Editing an antibody Fv against an AlpA family protein

The target was an AlpA family phage regulatory protein from Acetobacter.

Target sequence: MLKITPPPPSVGQFLTATEVTQRLKVGKSTLYRKIRNEGFPKPIQMGLRCARWSEEAISNWLEEQKGKVAA

Starting Fv, numbered sequentially along each chain: VH: EVQLVESGGGLVKPGGSLKLSCAASGFTFSRYLMSWVRQTPEKRLEWVATISSNGRETYYPDSVKGRFTISRDNAKNSLYLQMSSLRSEDTAMYYCARLNLKGYFGFEMDYWGQGTSVTVSS VL: EIVLTQSPALMAASPGEKVTITCSVSLSVDSDYFFWYQQKSETSPKPWIYGASNLVSGVPVRFSGSGSGTSYSLTISSMEAEDAATYYCQQLLGLRYTFGGGTKLEIK

Predicted starting complex, target first:
Amino acid sequence: MLKITPPPPSVGQFLTATEVTQRLKVGKSTLYRKIRNEGFPKPIQMGLRCARWSEEAISNWLEEQKGKVAA
Amino acid sequence: EVQLVESGGGLVKPGGSLKLSCAASGFTFSRYLMSWVRQTPEKRLEWVATISSNGRETYYPDSVKGRFTISRDNAKNSLYLQMSSLRSEDTAMYYCARLNLKGYFGFEMDYWGQGTSVTVSS
Amino acid sequence: EIVLTQSPALMAASPGEKVTITCSVSLSVDSDYFFWYQQKSETSPKPWIYGASNLVSGVPVRFSGSGSGTSYSLTISSMEAEDAATYYCQQLLGLRYTFGGGTKLEIK
């Protein structure tokens, strides 16, 4: 009998807070501090009480941090 | 400089199909979400599609869902809109637009092309 | 479905007049993802204000934006001829964009 391997978890283009904290290797309090103090992207409202971060916005912010050092 | 150049518009009969293209230059196309927006003869602006940077997620309003397909080829710096089952209300100037990712909030359409005209008429 | 209603649809102003354009939203939206665009004759729209109140780089300081929830406005403190254009409000919710119907502003 063939076993159907489940597909790997999709890498969403819109991340939950948990996924963002895992990506940045920080806790949630640090994530929200980065939003307040470091210009880290805010989440987009996806519906009622449903907020997600854009992968593209996060990646752009990370590139901007590198550019600050390069100057 | 950022440039977006649409092409592929024309006259088509109701029920017909047309594929629009948008050539991008002056930025790293593969890092950006892109949208199509149309402007009707009455000058109303209507969002018609958005695609994620890797092409895997697409978003449409109900008015075009199932009839329009947004796609991209990052190797060619190109965005596409395949339109089918065209109706007279699809007559519009079609713009491609880039979604801003910089700063605090982002997501305004920060660069638009000049547009390509689509007329759906018998 | 979210509806944005701009008022007025058409107006004229003399040089130096204060201009206010309004945009009502049928349900409350996040002002951080509320935008204004300027479009002049025969050109594509340009971003003008983002996050309800932040001027896009190069926009003259006589422009301002304000609002939250269901009520937003764009103000020109002193009208200039170059400000004659059509202005569109826009919101983003759930990765869906909606535009207002536009306000055509003419110089008197």

All structures and binding outcomes here were computed predictions, and none came from an assay.

Candidate 1. With leucine in place of VH Phe107, predicted association with the target deteriorated. The phenylalanine, in CDR-H3, had rested against target Ile44 and Ser54. The leucine variant could not be placed reliably on the target, so its contacts could not be read, though the broad ring may have been needed to seat the loop. The starting design remained the running best.

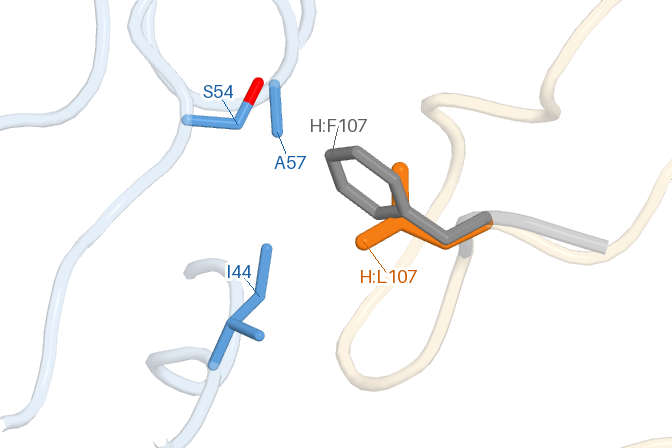
Leucine (orange) in place of VH Phe107 (gray), with target Ile44, Ser54 and Ala57 in blue. These views use one predicted model apiece and draw its polar contacts as dashes; the discussion ignores those that don't recur across predictions.

Candidate 2. The computed effect of valine in place of VH Leu101 on binding was positive. Both residues lay against Glu56 and Asn60 on a target helix, but valine lacked leucine's backbone hydrogen bond to Asn60. The contacts alone did not explain the gain; the shorter, beta-branched side chain perhaps suited the shape of CDR-H3. This candidate became the running best.

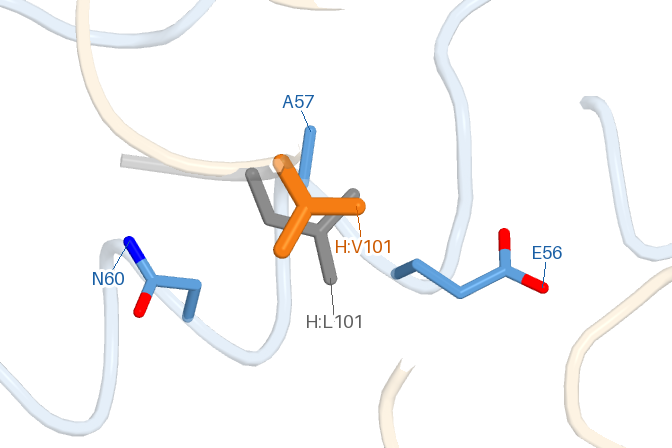
Valine in place of VH Leu101, with target Glu56, Ala57 and Asn60.

Candidate 3. Predicted affinity for the variant with alanine in place of VH Gly103 went down. This CDR-H3 glycine had only grazed target Pro41, and alanine instead brushed Gly39, Trp61 and Glu64. Glycine allows backbone angles that other residues resist, so the added methyl may have shifted the loop. Glycine was retained.

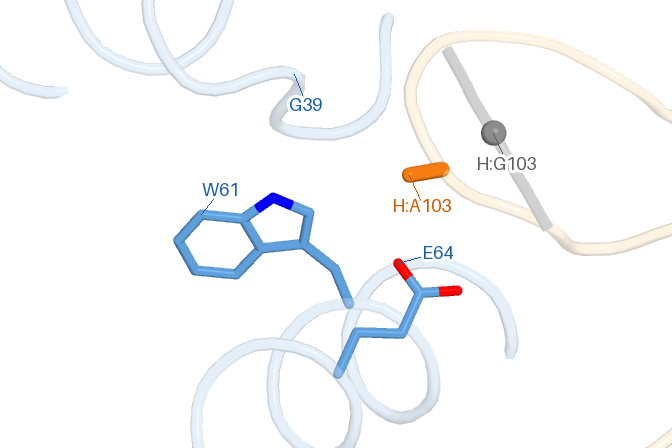
Alanine in place of VH Gly103, with target Gly39, Trp61 and Glu64.

Candidate 4. Serine in place of VH Asn54 was computed to be unfavorable for binding. In CDR-H2, asparagine had both hydrogen-bonded to target Gln13 and nestled against it. Serine kept only the hydrogen bonding, and elsewhere VL Leu93 lost contact with target Gln45. The smaller side chain probably covered too little of Gln13. The edit was dropped.

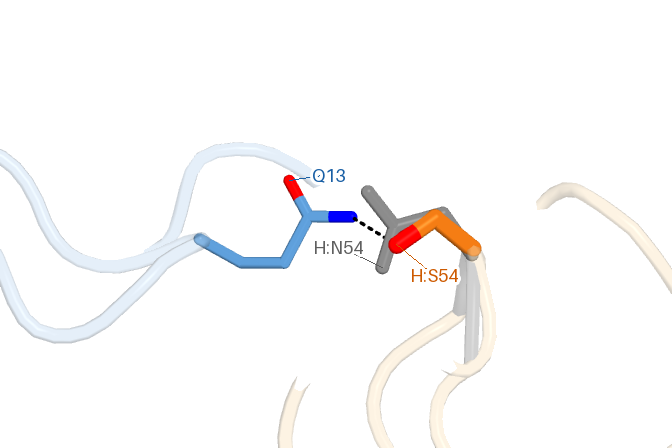
Serine in place of VH Asn54, with target Gln13.

Candidate 5. The model suggested that tyrosine in place of VH Phe107 left affinity lower than before. The ring still met target Ile44 and Ser54, and it added a hydrogen bond to Ser54. That bond may not have repaid the cost of stripping water from the hydroxyl and fitting it into the site. Phenylalanine stayed in the running best.

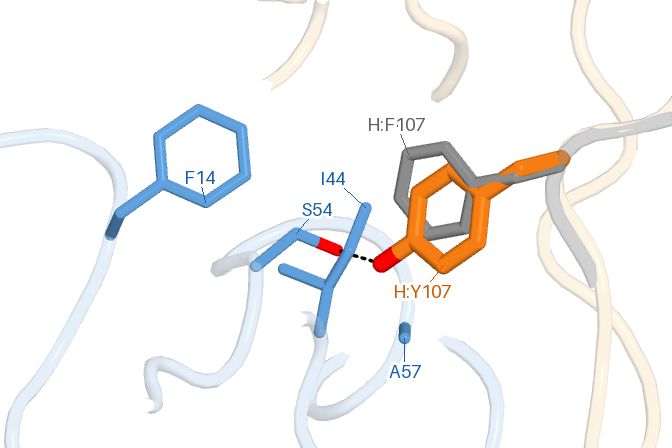
Tyrosine in place of VH Phe107, with target Phe14, Ile44, Ser54 and Ala57.

Candidate 6. Where glycine stood in place of VH Arg31, modelled affinity was about preserved. This CDR-H1 arginine had formed a salt bridge with target Glu63 in the starting design, but in the running best it only skimmed Glu56 and Glu63. Glycine kept a faint contact with Glu56, so the long, charged side chain appeared to contribute little. The edit was not carried forward.

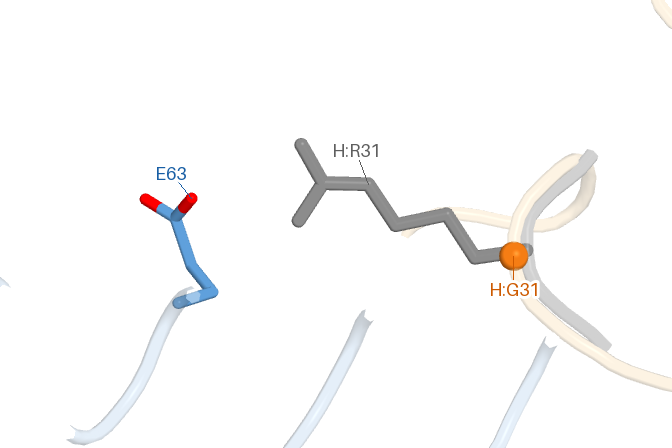
Glycine in place of VH Arg31, with target Glu63.

Candidate 7. With threonine in place of VH Ser52, predicted association improved. Either residue sat against target Gln13 from CDR-H2, and the new contact appeared elsewhere, between VL Leu95 and target Ile44. Threonine keeps a hydroxyl while adding a methyl, which may have steadied the loop or adjusted the seating of the Fv, but the local contacts did not establish a cause. This became the running best.

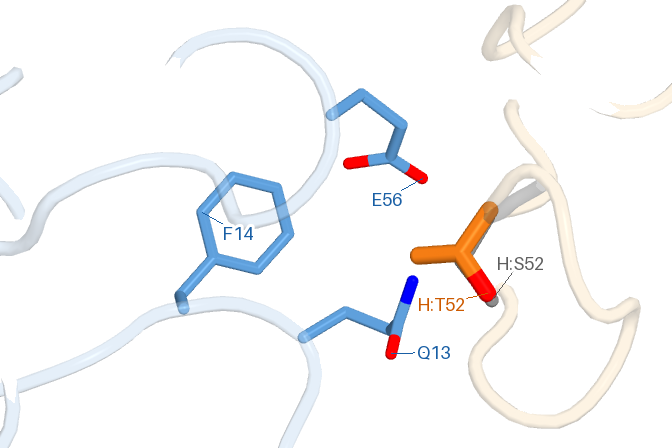
Threonine in place of VH Ser52, with target Gln13, Phe14 and Glu56.

Candidate 8. The predicted effect of phenylalanine in place of VH Tyr59 on binding was roughly neutral. Both CDR-H2 rings leaned on target Phe14, suggesting that the hydroxyl was dispensable. VH Thr52, Asn54 and Val101 gained contacts with target Phe14, Gln13 and Asn60 respectively, while VH Glu57 and Phe105 lost their packing against target Gln13 and Lys42. The running best kept tyrosine.

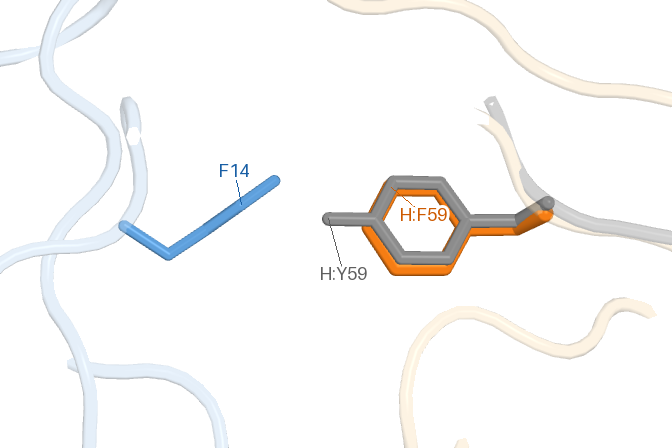
Phenylalanine in place of VH Tyr59, with target Phe14.

Candidate 9. Predicted affinity for the variant with histidine in place of VH Tyr104 went up. The CDR-H3 tyrosine had lain against target Ile35 and Lys42, with a backbone-to-backbone hydrogen bond to Lys42. Histidine preserved all this, reached Gly39 and hydrogen-bonded to the backbone of Phe40. Its compact ring, with nitrogens able to donate or accept hydrogen bonds, probably matched the backbone of this target loop better. The edit joined Val101 and Thr52 in the VH of the running best.

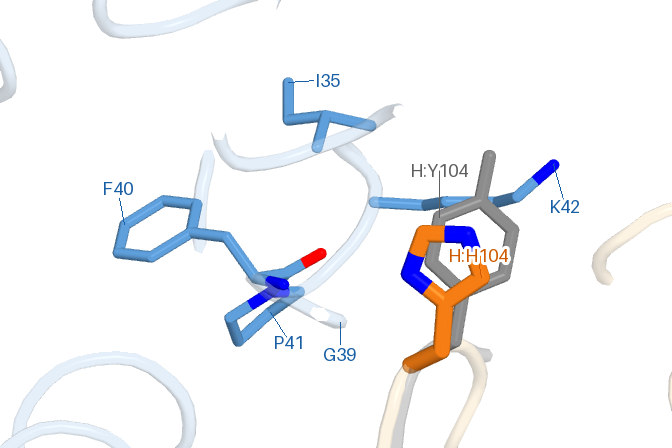
Histidine in place of VH Tyr104, with target Ile35, Gly39, Phe40, Pro41 and Lys42.

Candidate 10. Leucine in place of VH Asn54 was computed to be about neutral for binding. Leucine still pressed against target Gln13, hydrogen-bonding through its backbone where asparagine had used its side chain. VH Thr52 gained a hydrogen bond to Gln13, and both it and VH Leu33 reached target Phe14, while VH Glu57 lost its packing on Gln13. Set beside serine, this suggested that covering Gln13 mattered more than having a polar side chain. Asparagine was retained.

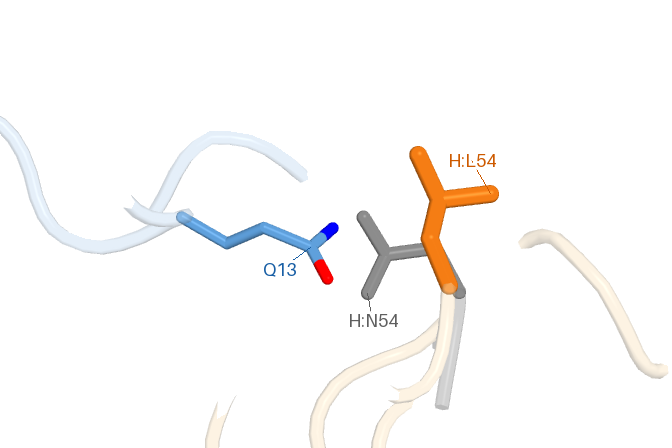
Leucine in place of VH Asn54, with target Gln13.

Candidate 11. The model suggested that asparagine in place of VL Asp32 left affinity about where it was. The CDR-L1 aspartate had made a salt bridge with target Lys42; the neutral amide lost this but stayed against the lysine. Charge pairs compete with water, which may be why this one offered little net benefit. The running best was unchanged.

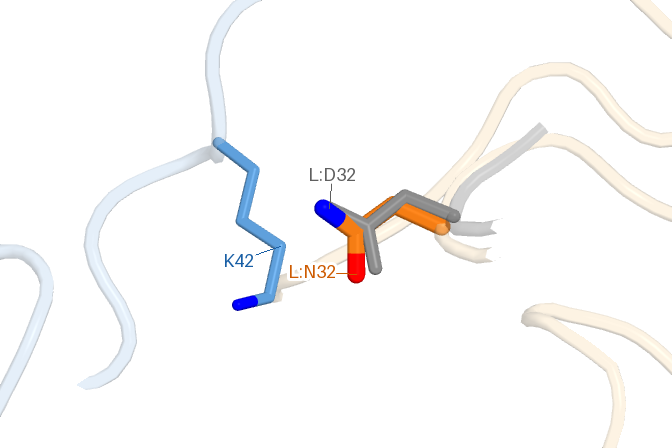
Asparagine in place of VL Asp32, with target Lys42.

Candidate 12. Where arginine stood in place of VH Phe105, predicted affinity fell. The CDR-H3 ring had rested on target Lys42, whereas arginine found no lasting contact. VH His104 and VL Tyr33 also lost their hydrogen bonds to the Lys42 backbone, and Tyr33 its packing against target Pro43. A positive charge near the lysine, replacing a nonpolar surface, plausibly unsettled the whole patch. The edit was dropped.

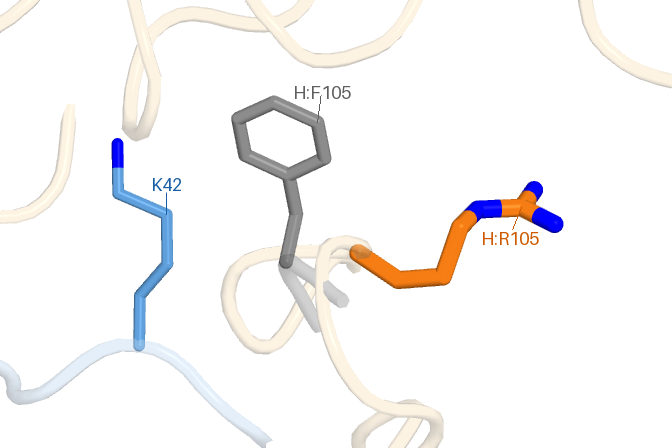
Arginine in place of VH Phe105, with target Lys42.

Candidate 13. With lysine in place of VH Ser53, modelled association deteriorated sharply. The CDR-H2 serine had hydrogen-bonded to target Glu56 through both side chain and backbone. Lysine still touched Glu56 but lost those bonds, forming a salt bridge with target Glu55 instead. VH Asn54 let go of target Gln13, and VL Leu95 of target Ile44, although VH Val101 gained a backbone hydrogen bond to target Asn60. The long side chain probably disrupted a close fit that the new charge pair could not replace. Serine stayed.

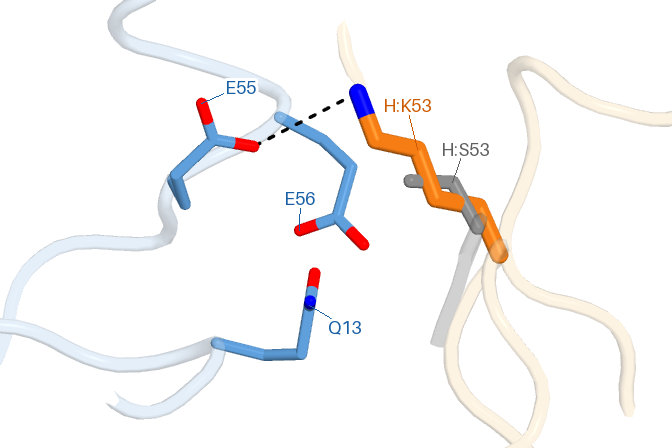
Lysine in place of VH Ser53, with target Gln13, Glu55 and Glu56.

Candidate 14. The computed effect of methionine in place of VL Leu95 on binding was about neutral. The CDR-L3 leucine had touched target Phe14, Ile44 and Met46, and methionine kept Phe14 and Met46. This hydrophobic patch seemed to accept either nonpolar side chain, even without the Ile44 contact. The running best kept leucine.

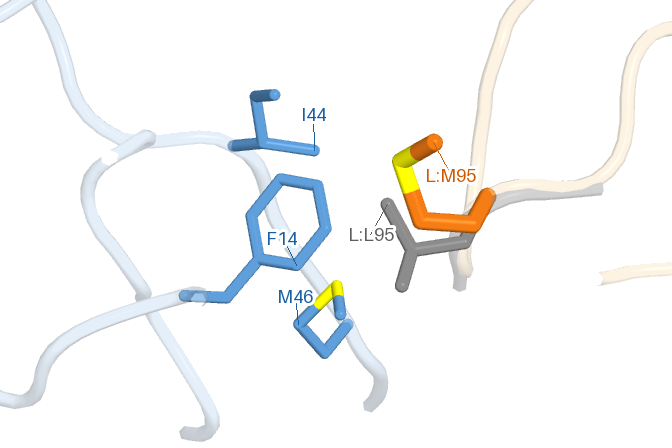
Methionine in place of VL Leu95, with target Phe14, Ile44 and Met46.

Candidate 15. Predicted affinity for the variant with tyrosine in place of VH Asn54 stayed about the same. Tyrosine remained against target Gln13, traded the side-chain hydrogen bond for a backbone one and extended to target Pro6 and Pro7. VH Thr52 and Ser53 gained hydrogen bonds to Gln13, and VH Leu33 met target Phe14. The contacts did not explain why these additions brought no clear gain. The edit was not carried forward.

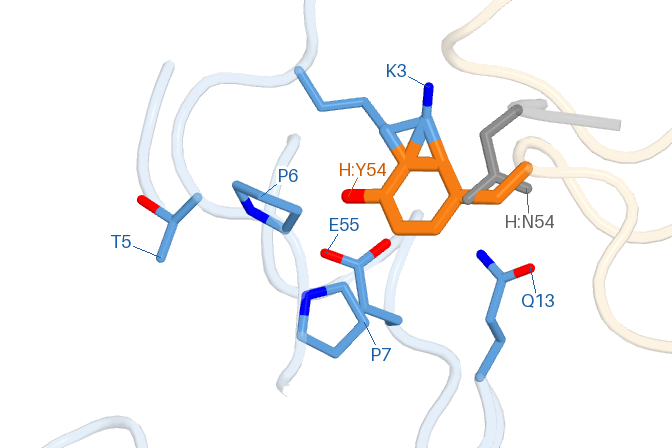
Tyrosine in place of VH Asn54, with target residues including Pro6, Pro7 and Gln13.

The best design overall was candidate 9, which combined threonine in place of Ser52, valine in place of Leu101 and histidine in place of Tyr104, all in VH. Its predicted binding was far better than that of the starting design, and its interface was modelled with confidence.

Final Fv: VH: EVQLVESGGGLVKPGGSLKLSCAASGFTFSRYLMSWVRQTPEKRLEWVATITSNGRETYYPDSVKGRFTISRDNAKNSLYLQMSSLRSEDTAMYYCARLNVKGHFGFEMDYWGQGTSVTVSS VL: EIVLTQSPALMAASPGEKVTITCSVSLSVDSDYFFWYQQKSETSPKPWIYGASNLVSGVPVRFSGSGSGTSYSLTISSMEAEDAATYYCQQLLGLRYTFGGGTKLEIK

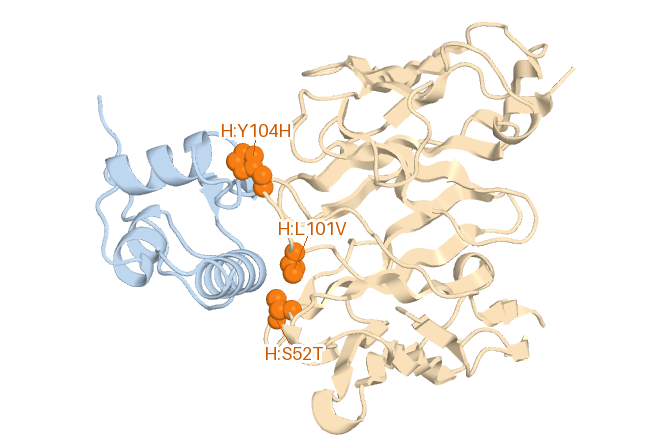
The final complex, with the target pale blue, the Fv pale orange and the side chains of VH Thr52, Val101 and His104 as orange spheres.

The predictions favored a binder that followed the target from Gly39 to Met46 with rings and hydrogen bonds to the backbone. In CDR-H3, that meant histidine at VH 104 beside the target Phe40 backbone, phenylalanine at VH 105 against Lys42 and phenylalanine at VH 107 against Ile44 and Ser54. VL Tyr33 and Gly94 also bonded to the target backbone, though neither was varied. The patch around target Phe14 accepted tyrosine or phenylalanine at VH 59 and leucine or methionine at VL 95.

Around target Gln13 and Glu56, the predictions favored threonine at VH 52, a small hydrogen-bonding serine at VH 53, enough bulk at VH 54 to cover Gln13, and a compact valine at VH 101. The charges of VH Arg31 and VL Asp32 appeared dispensable. The predictions weighed against leucine or tyrosine at VH 107, alanine in place of VH Gly103, serine at VH 54, and long, positively charged side chains at VH 105 and especially VH 53.